# A minibinder against a Paenibacillus nitroreductase family protein

The target was a nitroreductase family protein from Paenibacillus.

Target sequence: MIDASAVIAVLGDQEAYRNVETIYAHAQAAGYVTPEVGDTIAKNTYNAYSSFSPERLKSIGLVDGGLISMQLMLAAKARGYDTVPMGGYNVEAFLELFEIPQRYVPVMLIALGKAAAEGRPSIRLPLEDVTYWNGFQA

Starting binder: SFFDDKDVYLVVIPVGGKDAETEKFIESLKKKAKEKKLKGKFLVTDPDPEEIEEFLDELIEEIENN

In silico complex, binder last:
């Protein structure tokens, strides 16, 4: 078990469609879209997502949060930090302690810290055996 | 509870939340953290996916300097 230096609570925003103007302004600033295309995409995205069922909006928030959570854990590992996802009781305690609004769905809590000892050697498949560059292989 | 007894950084990431309601929520979290007298520092952030490594570098720097 790691000695945690941080606990990261990842919450998914079930109403993220309310932020589409900001999201596509960023894409426009990065040169991915023109202003005209960005505004059209933002409007279409808002209209589509705001009409989704609560269950589908929750699933979108969970998927987005899961992707960010994995990215965080991989980046932490690359920096010599271990991460451990924390289970449901700790999640419920966090939600009650902070009275989290229903808009935000709990994705996970992540304990982050240096390993108490040097990590054990591990055996992994080579990256070329589990990685698909520029597509996938059958 | 776990959070009452730990001298850790508590970081909250409301993924994708960038509107005024989320800012109000973030302010509420900061107030509650102060009321609960958490031993560690409390941070709230929502880095875009391309900023995750920068966020972690900054968090780790704060952890290692305190």
């Amino acid at each position: 078990m790691i000695d945690a230096s941080a606990v990261i609570a990842v919450l998914g925003d079930q109403e993220a469609y309310r932020n589409v103007e900001t999201i596509y302004a960023h894409a426009q600033a990065a040169g991915y879209v023109t202003p005209e295309v960005g505004d059209t995409i933002a409007k279409n995205t808002y209209n589509a997502y705001s009409s989704f069922s609560p269950e589908r909006l929750k699933s979108i928030g969970l998927v987005d949060g899961g992707l960010i959570s994995m990215q965080l854990m991989l980046a932490a590992k690359a920096r010599g930090y271990d991460t451990v996802p924390m289970g449901g009781y700790n999640v419920e305690a966090f939600l009650e302690l902070f009275e989290i609004p229903q808009r935000y769905v709990p994705v996970m809590l992540i304990a982050l810290g240096k390993a108490a000892a040097e990590g054990r050697p591990s055996i992994r498949l080579p990256l070329e055996d589990v990685t698909y560059w520029n597509g996938f292989q059958a | 509870s776990f959070f009452d007894d730990k001298d850790v950084y508590l970081v909250v990431i409301p993924v994708g939340g960038k509107d005024a309601e989320t800012e109000k929520f973030i302010e509420s979290l900061k107030k509650k953290a102060k009321e609960k007298k958490l031993k560690g520092k409390f941070l709230v952030t929502d880095p875009d996916p391309e900023e995750i490594e920068e966020f972690l570098d900054e968090l780790i720097e704060e952890i290692e300097n305190n």

All structures and effects on binding described here came from computer prediction, not from laboratory measurement.

## 1. p.Leu10Arg

Binder Leu10, on the first strand, packed against the target's Phe94 and Phe98. As far as p.Leu10Arg was concerned, predicted binding was essentially unaffected, and the starting design remained the current lead. The arginine only grazed target Val7, but binder Phe2 gained contacts with target Ala9, Phe94 and Phe98, which may have made up for the missing leucine.

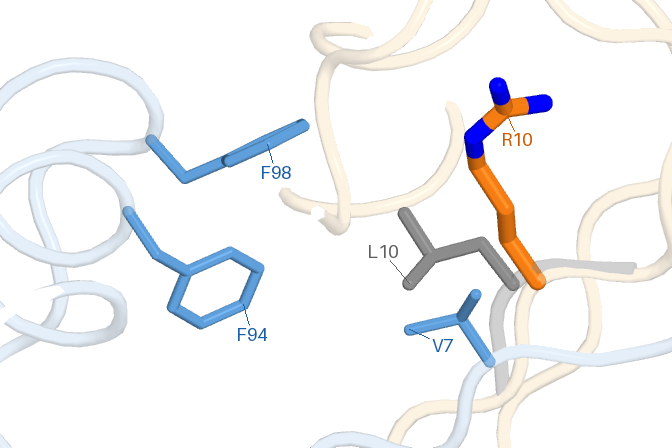
The p.Leu10Arg swap near target Val7, Phe94 and Phe98, with the old side chain gray, the new one orange and target residues blue. Each close-up shows one of several predicted models, with close polar atoms joined by dashes; the discussion ignores those that don't recur across predictions.

## 2. p.Val15Trp

Binder Val15 ended the first strand, making backbone hydrogen bonds to target Leu11 and Asp13 and packing against Asp64 and Ile68. The modelled grip of the p.Val15Trp mutant loosened. Tryptophan touched target Ala16 and Ile23 and hydrogen-bonded to Asp64, but the backbone bonds were gone, as were others farther along the strand. The large ring probably could not fit without displacing the strand.

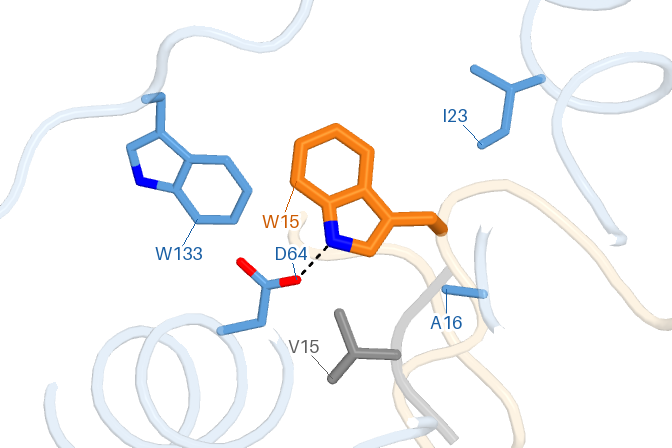
The p.Val15Trp swap with target Ala16, Ile23, Asp64 and Trp133, the old binder overlaid on the new pose.

## 3. p.Ala33Pro

Binder Ala33, in the first helix, only brushed target Phe98. With p.Ala33Pro in place, predicted binding fell. The proline made no stable target contact, and binder Phe3 and Lys36 both left target Leu97. Proline lacks the amide hydrogen a helix needs, so it likely distorted this one.

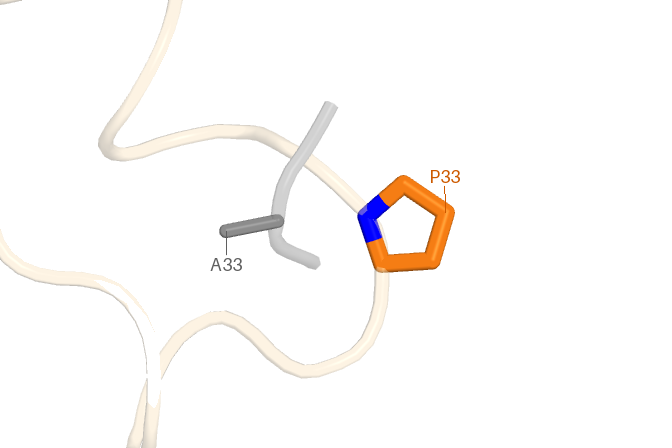
The p.Ala33Pro swap, with the old binder overlaid on the new pose and no target residue near enough to draw.

## 4. p.Val8Ile

Binder Val8, in the loop just before the first strand, rested against target Ser5. The p.Val8Ile mutant was predicted to be a stronger binder than the current lead and took its place. Isoleucine kept Ser5 and also reached target Ala6. Its extra carbon probably extended the packing while preserving the β-branched shape that suits an extended backbone.

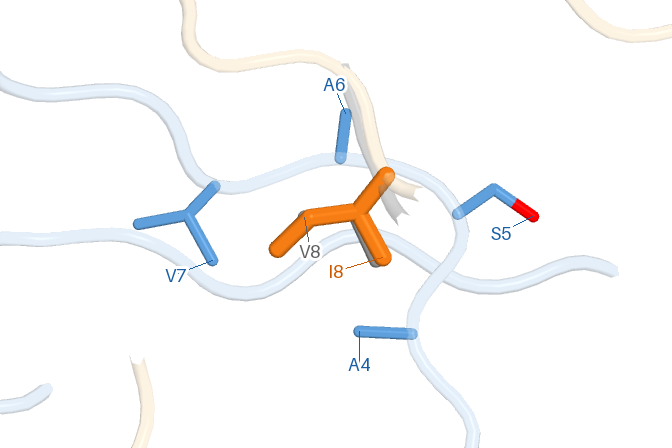
The p.Val8Ile swap beside target Ala4, Ser5, Ala6 and Val7.

## 5. p.Phe25Arg

Binder Phe25, in the first helix, lay against target Leu11, Ile100, Pro101 and Tyr104. Computed binding after p.Phe25Arg was far worse than that of the current lead. Of those partners, arginine kept only Pro101. A flexible, charged side chain was presumably a poor substitute for an aromatic ring in this largely nonpolar pocket.

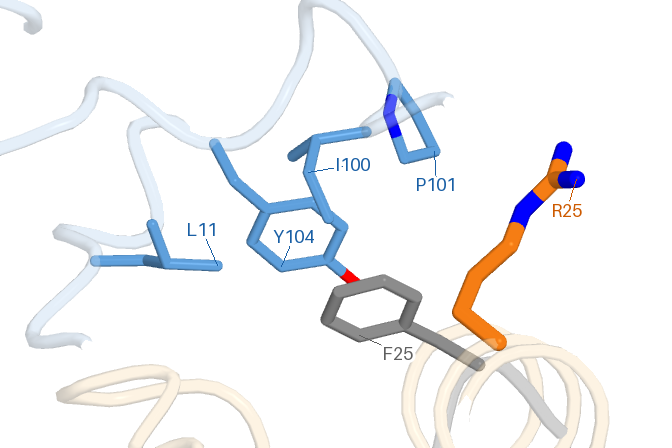
The p.Phe25Arg swap among target Leu11, Ile100, Pro101 and Tyr104.

## 6. p.Glu53Asp

Binder Glu53, in the second helix, packed against target Arg79 and formed a salt bridge with it. In short, p.Glu53Asp pushed predicted binding downward. Aspartate kept both interactions, so the local contacts did not explain the drop. Its shorter reach or lower helix propensity may have mattered, and more distant packing was lost too, between binder Phe3 and target Phe98 and between binder Ile8 and target Ser5.

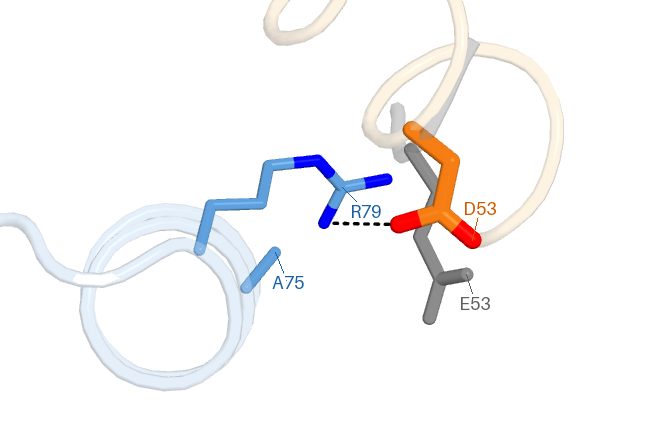
The p.Glu53Asp swap next to target Ala75 and Arg79.

## 7. p.Val11Asn

Binder Val11, in mid-strand, paired through its backbone with target Val7 and Ala9 and packed against Ile8. In the case of p.Val11Asn, predicted binding suffered badly. Asparagine kept these contacts and added a hydrogen bond to the backbone of target Val7, but binder Tyr9 lost its backbone bond to target Ser5. A polar residue with little strand preference probably weakened the pairing and was ill suited to target Ile8.

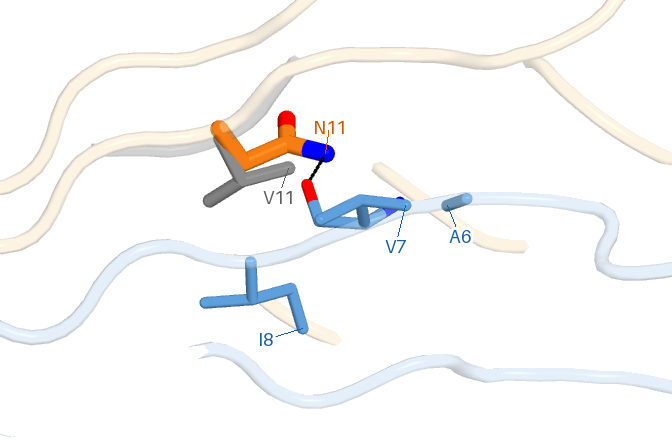
The p.Val11Asn swap alongside target Ala6, Val7 and Ile8.

## 8. p.Val15Asn

In the current lead, binder Val15 bonded to the backbone of target Leu11 and Asp13 and packed against Asp64, Gly65 and Ile68. The modelled grip of the p.Val15Asn mutant loosened greatly. Asparagine merely skimmed target Ala16, Ile23 and Asp64, and the backbone bonds vanished. As tryptophan had also lost them, the site seemed to need a side chain both compact and nonpolar.

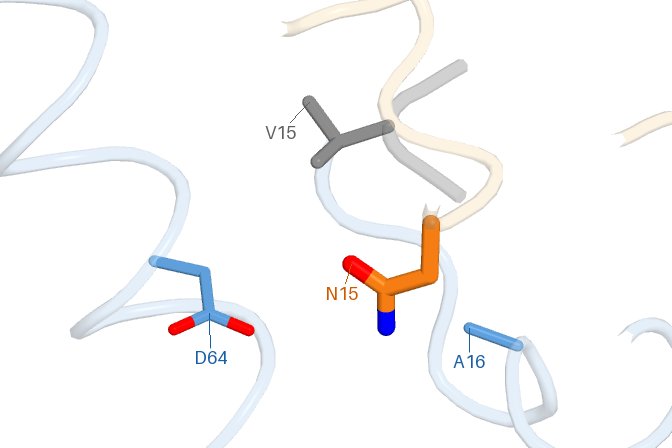
The p.Val15Asn swap with target Ala16 and Asp64, the old binder overlaid on the new pose.

## 9. p.Val15Pro

This swap also replaced binder Val15, with its backbone bonds to target Leu11 and Asp13 and its packing around Ile68. With p.Val15Pro in place, predicted binding fell steeply. Proline touched only target Ala16. Although compact and nonpolar, it cannot donate a backbone hydrogen bond, which suggested that the position also required ordinary strand geometry.

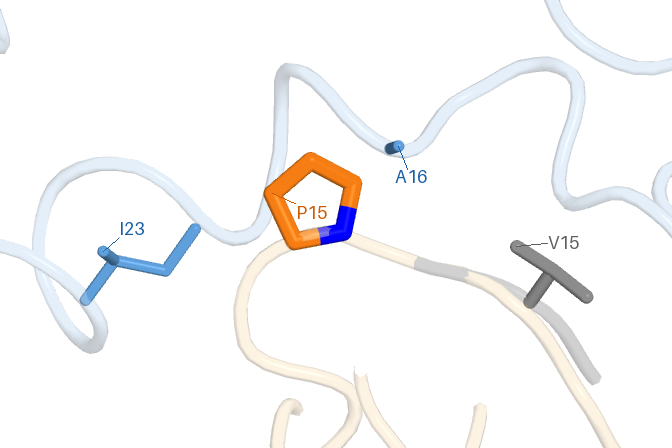
The p.Val15Pro swap with target Ala16 and Ile23, the old binder overlaid on the new pose.

## 10. p.Leu56Tyr

Binder Leu56, in the second helix, sat against target Leu72, Ala75, Ala76 and Arg79. The p.Leu56Tyr mutant was a weaker predicted binder than the current lead. Tyrosine kept all these partners, reached target Ile8 and Leu112, and hydrogen-bonded to the backbone of Leu72. The added contacts did not explain the result, though the ring may have crowded the site or buried its hydroxyl at a cost.

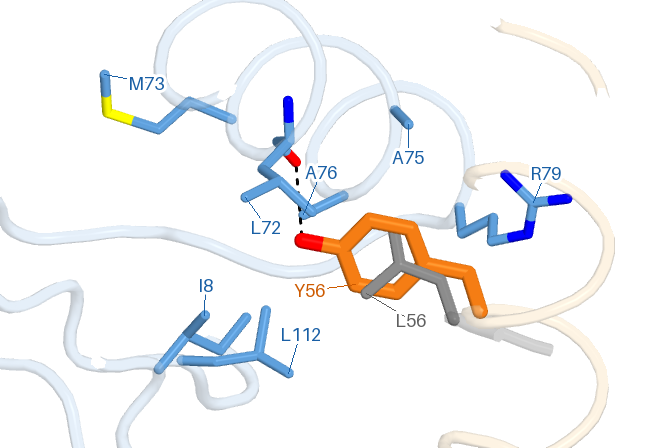
The p.Leu56Tyr swap among target Ile8, Leu72, Met73, Ala75, Ala76, Arg79 and Leu112.

## 11. p.Leu56Ile

Here binder Leu56, which spanned the target helix from Leu72 to Arg79, was exchanged for its isomer. Computed binding after p.Leu56Ile was worse than that of the current lead. Isoleucine held target Leu72, Ala75 and Ala76 but no longer reached Arg79. Together with the tyrosine result, this suggested that leucine's particular shape mattered more than hydrophobic bulk.

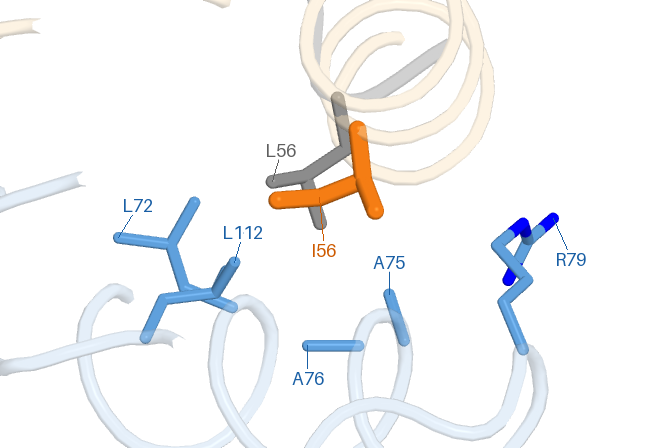
The p.Leu56Ile swap facing target Leu72, Ala75, Ala76, Arg79 and Leu112.

## 12. p.Gly16Asp

Binder Gly16, in the loop after the first strand, made a backbone hydrogen bond to target Asn19. Put simply, p.Gly16Asp pushed predicted binding sharply downward. Aspartate lost that bond and lay against target Ile23, while binder Pro49 lost its bond to target Gln71. The turn may have needed glycine's flexibility, and a carboxylate was probably unwelcome against isoleucine.

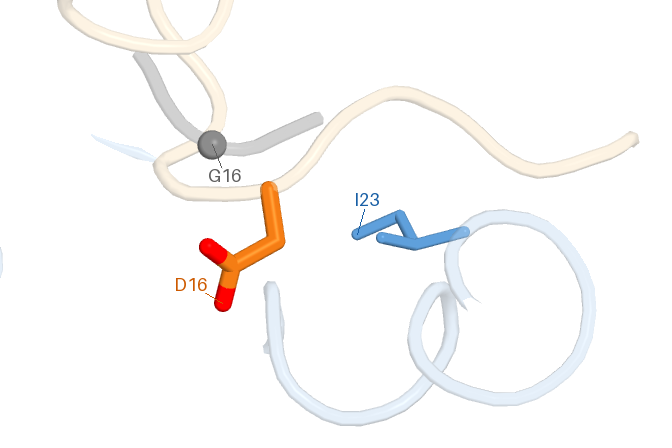
The p.Gly16Asp swap by target Ile23, the old binder overlaid on the new pose.

## 13. p.Leu10Met

Binder Leu10 still lay against target Phe94 and Phe98. As for p.Leu10Met, predicted binding suffered. Methionine touched target Leu11 and Phe94 but left Phe98. Binder Tyr9 lost its backbone bond to target Ser5 and gained one to Ala9, while binder Asp7 paired with target Val7. This looked like a slip in strand register, which may have cost more than the local change in packing.

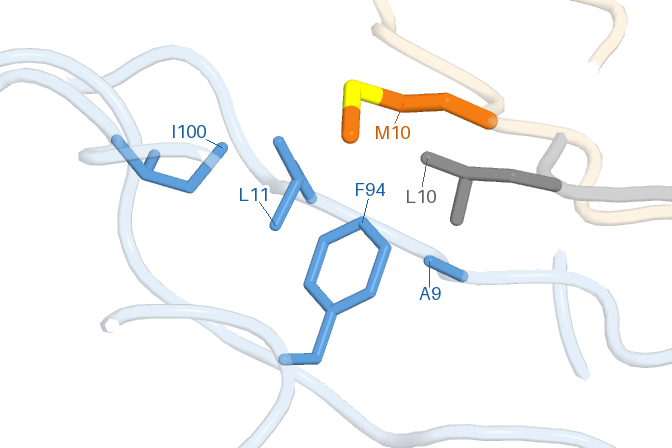
The p.Leu10Met swap with target Ala9, Leu11, Phe94 and Ile100, the old binder overlaid on the new pose.

## 14. p.Asp46Leu

Binder Asp46, in the loop before the second helix, made only glancing contact with target Ile68. The modelled grip of the p.Asp46Leu mutant loosened. Leucine found no lasting partner on the target, and the contacts offered no clear explanation. Aspartate may have helped shape the binder's own loop.

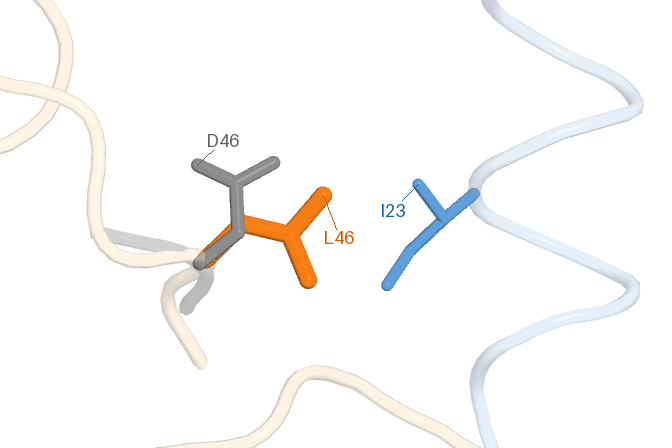
The p.Asp46Leu swap in the vicinity of target Ile23.

## 15. p.Leu10Val

This swap shortened binder Leu10, the neighbor of target Phe94 and Phe98. With p.Leu10Val in place, predicted binding fell. Valine kept Phe98 but lost Phe94, and nothing else moved in. Incomplete coverage of the aromatic pair was a plausible cause, since the tolerated arginine mutant had binder Phe2 covering both rings.

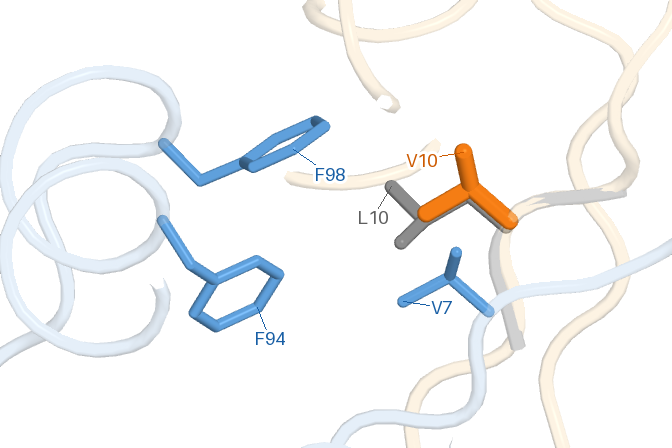
The p.Leu10Val swap near target Val7, Phe94 and Phe98.

## 16. p.Pro14Val

Binder Pro14, late in the first strand, packed against target Tyr104. The p.Pro14Val mutant was predicted to bind more strongly than the current lead and replaced it. Valine kept Tyr104, and binder Thr22 now packed against that ring too. Some contacts were lost, including the bond from binder Gly16 to target Asn19, although Gly17 bonded to Asn19 in this model. Valine probably suited the strand better than proline did.

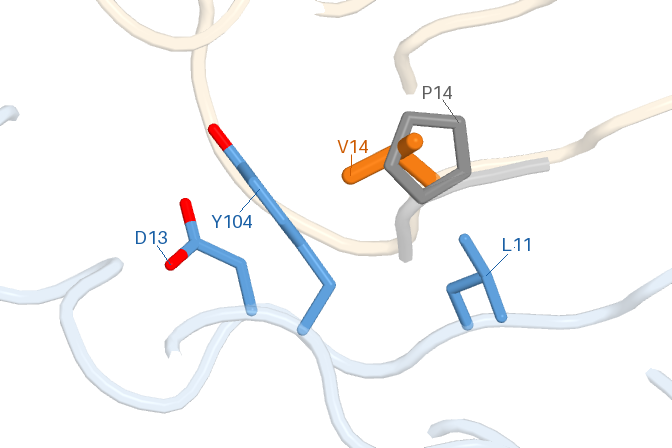
The p.Pro14Val swap beside target Leu11, Asp13 and Tyr104.

## 17. p.Lys36Arg

Binder Lys36, in the first helix, lay against target Leu97 and Phe98. Computed binding after p.Lys36Arg was on par with that of the current lead, so the swap was not kept. Arginine touched only Phe98, while binder Phe3 regained target Leu97 and binder Val12 reached target Phe94. These changes may have roughly cancelled.

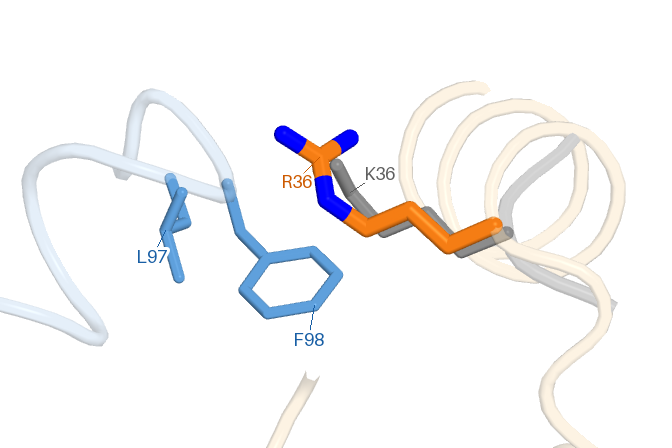
The p.Lys36Arg swap next to target Leu97 and Phe98.

## The final design and what the predictions favor

The best design carried p.Val8Ile+p.Pro14Val. It was predicted to bind far better than the starting binder, with a confidently modelled interface.

Final binder: SFFDDKDIYLVVIVVGGKDAETEKFIESLKKKAKEKKLKGKFLVTDPDPEEIEEFLDELIEEIENN

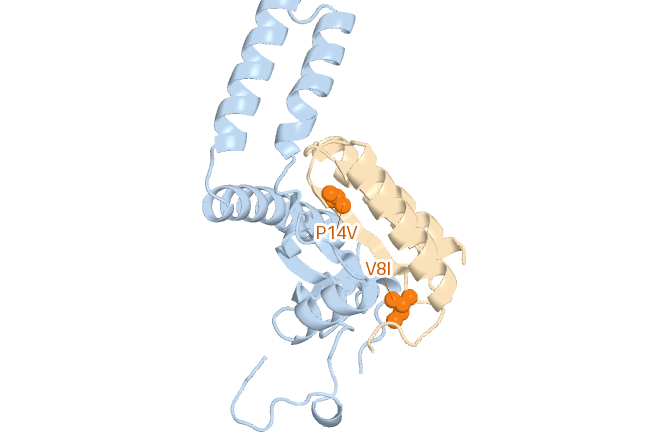
The whole final complex, with the target pale blue, the binder pale orange and the side chains changed from the start as orange spheres.

Above all, the predictions favored an intact binder strand, with Tyr9, Val11, Ile13 and Val15 pairing along the target backbone from Ser5 to Asp13. Nonpolar, β-branched residues suited this stretch: isoleucine at binder position 8 and valine at 11, 14 and 15, followed by glycine at 16.

Around the strand, the models favored well-fitted hydrophobic side chains: binder Phe25 in the pocket of target Leu11, Ile100, Pro101 and Tyr104, and binder Leu56 against target Leu72, Ala75 and Ala76. Binder Leu10 covered target Phe94 and Phe98 better than methionine or valine, although arginine was tolerated. Target Arg79 formed salt bridges with binder Glu53 and Asp57, and glutamate was preferred to aspartate at 53. Binder position 36 accepted either lysine or arginine.

The predictions argued against asparagine at binder positions 11 and 15, a charged side chain at 16 or 25, large rings at 15 or 56, proline in the paired strand or at helical position 33, and leucine in place of Asp46. Extra contacts alone were a poor guide, and the favored swaps were modest ones that preserved the strand pairing.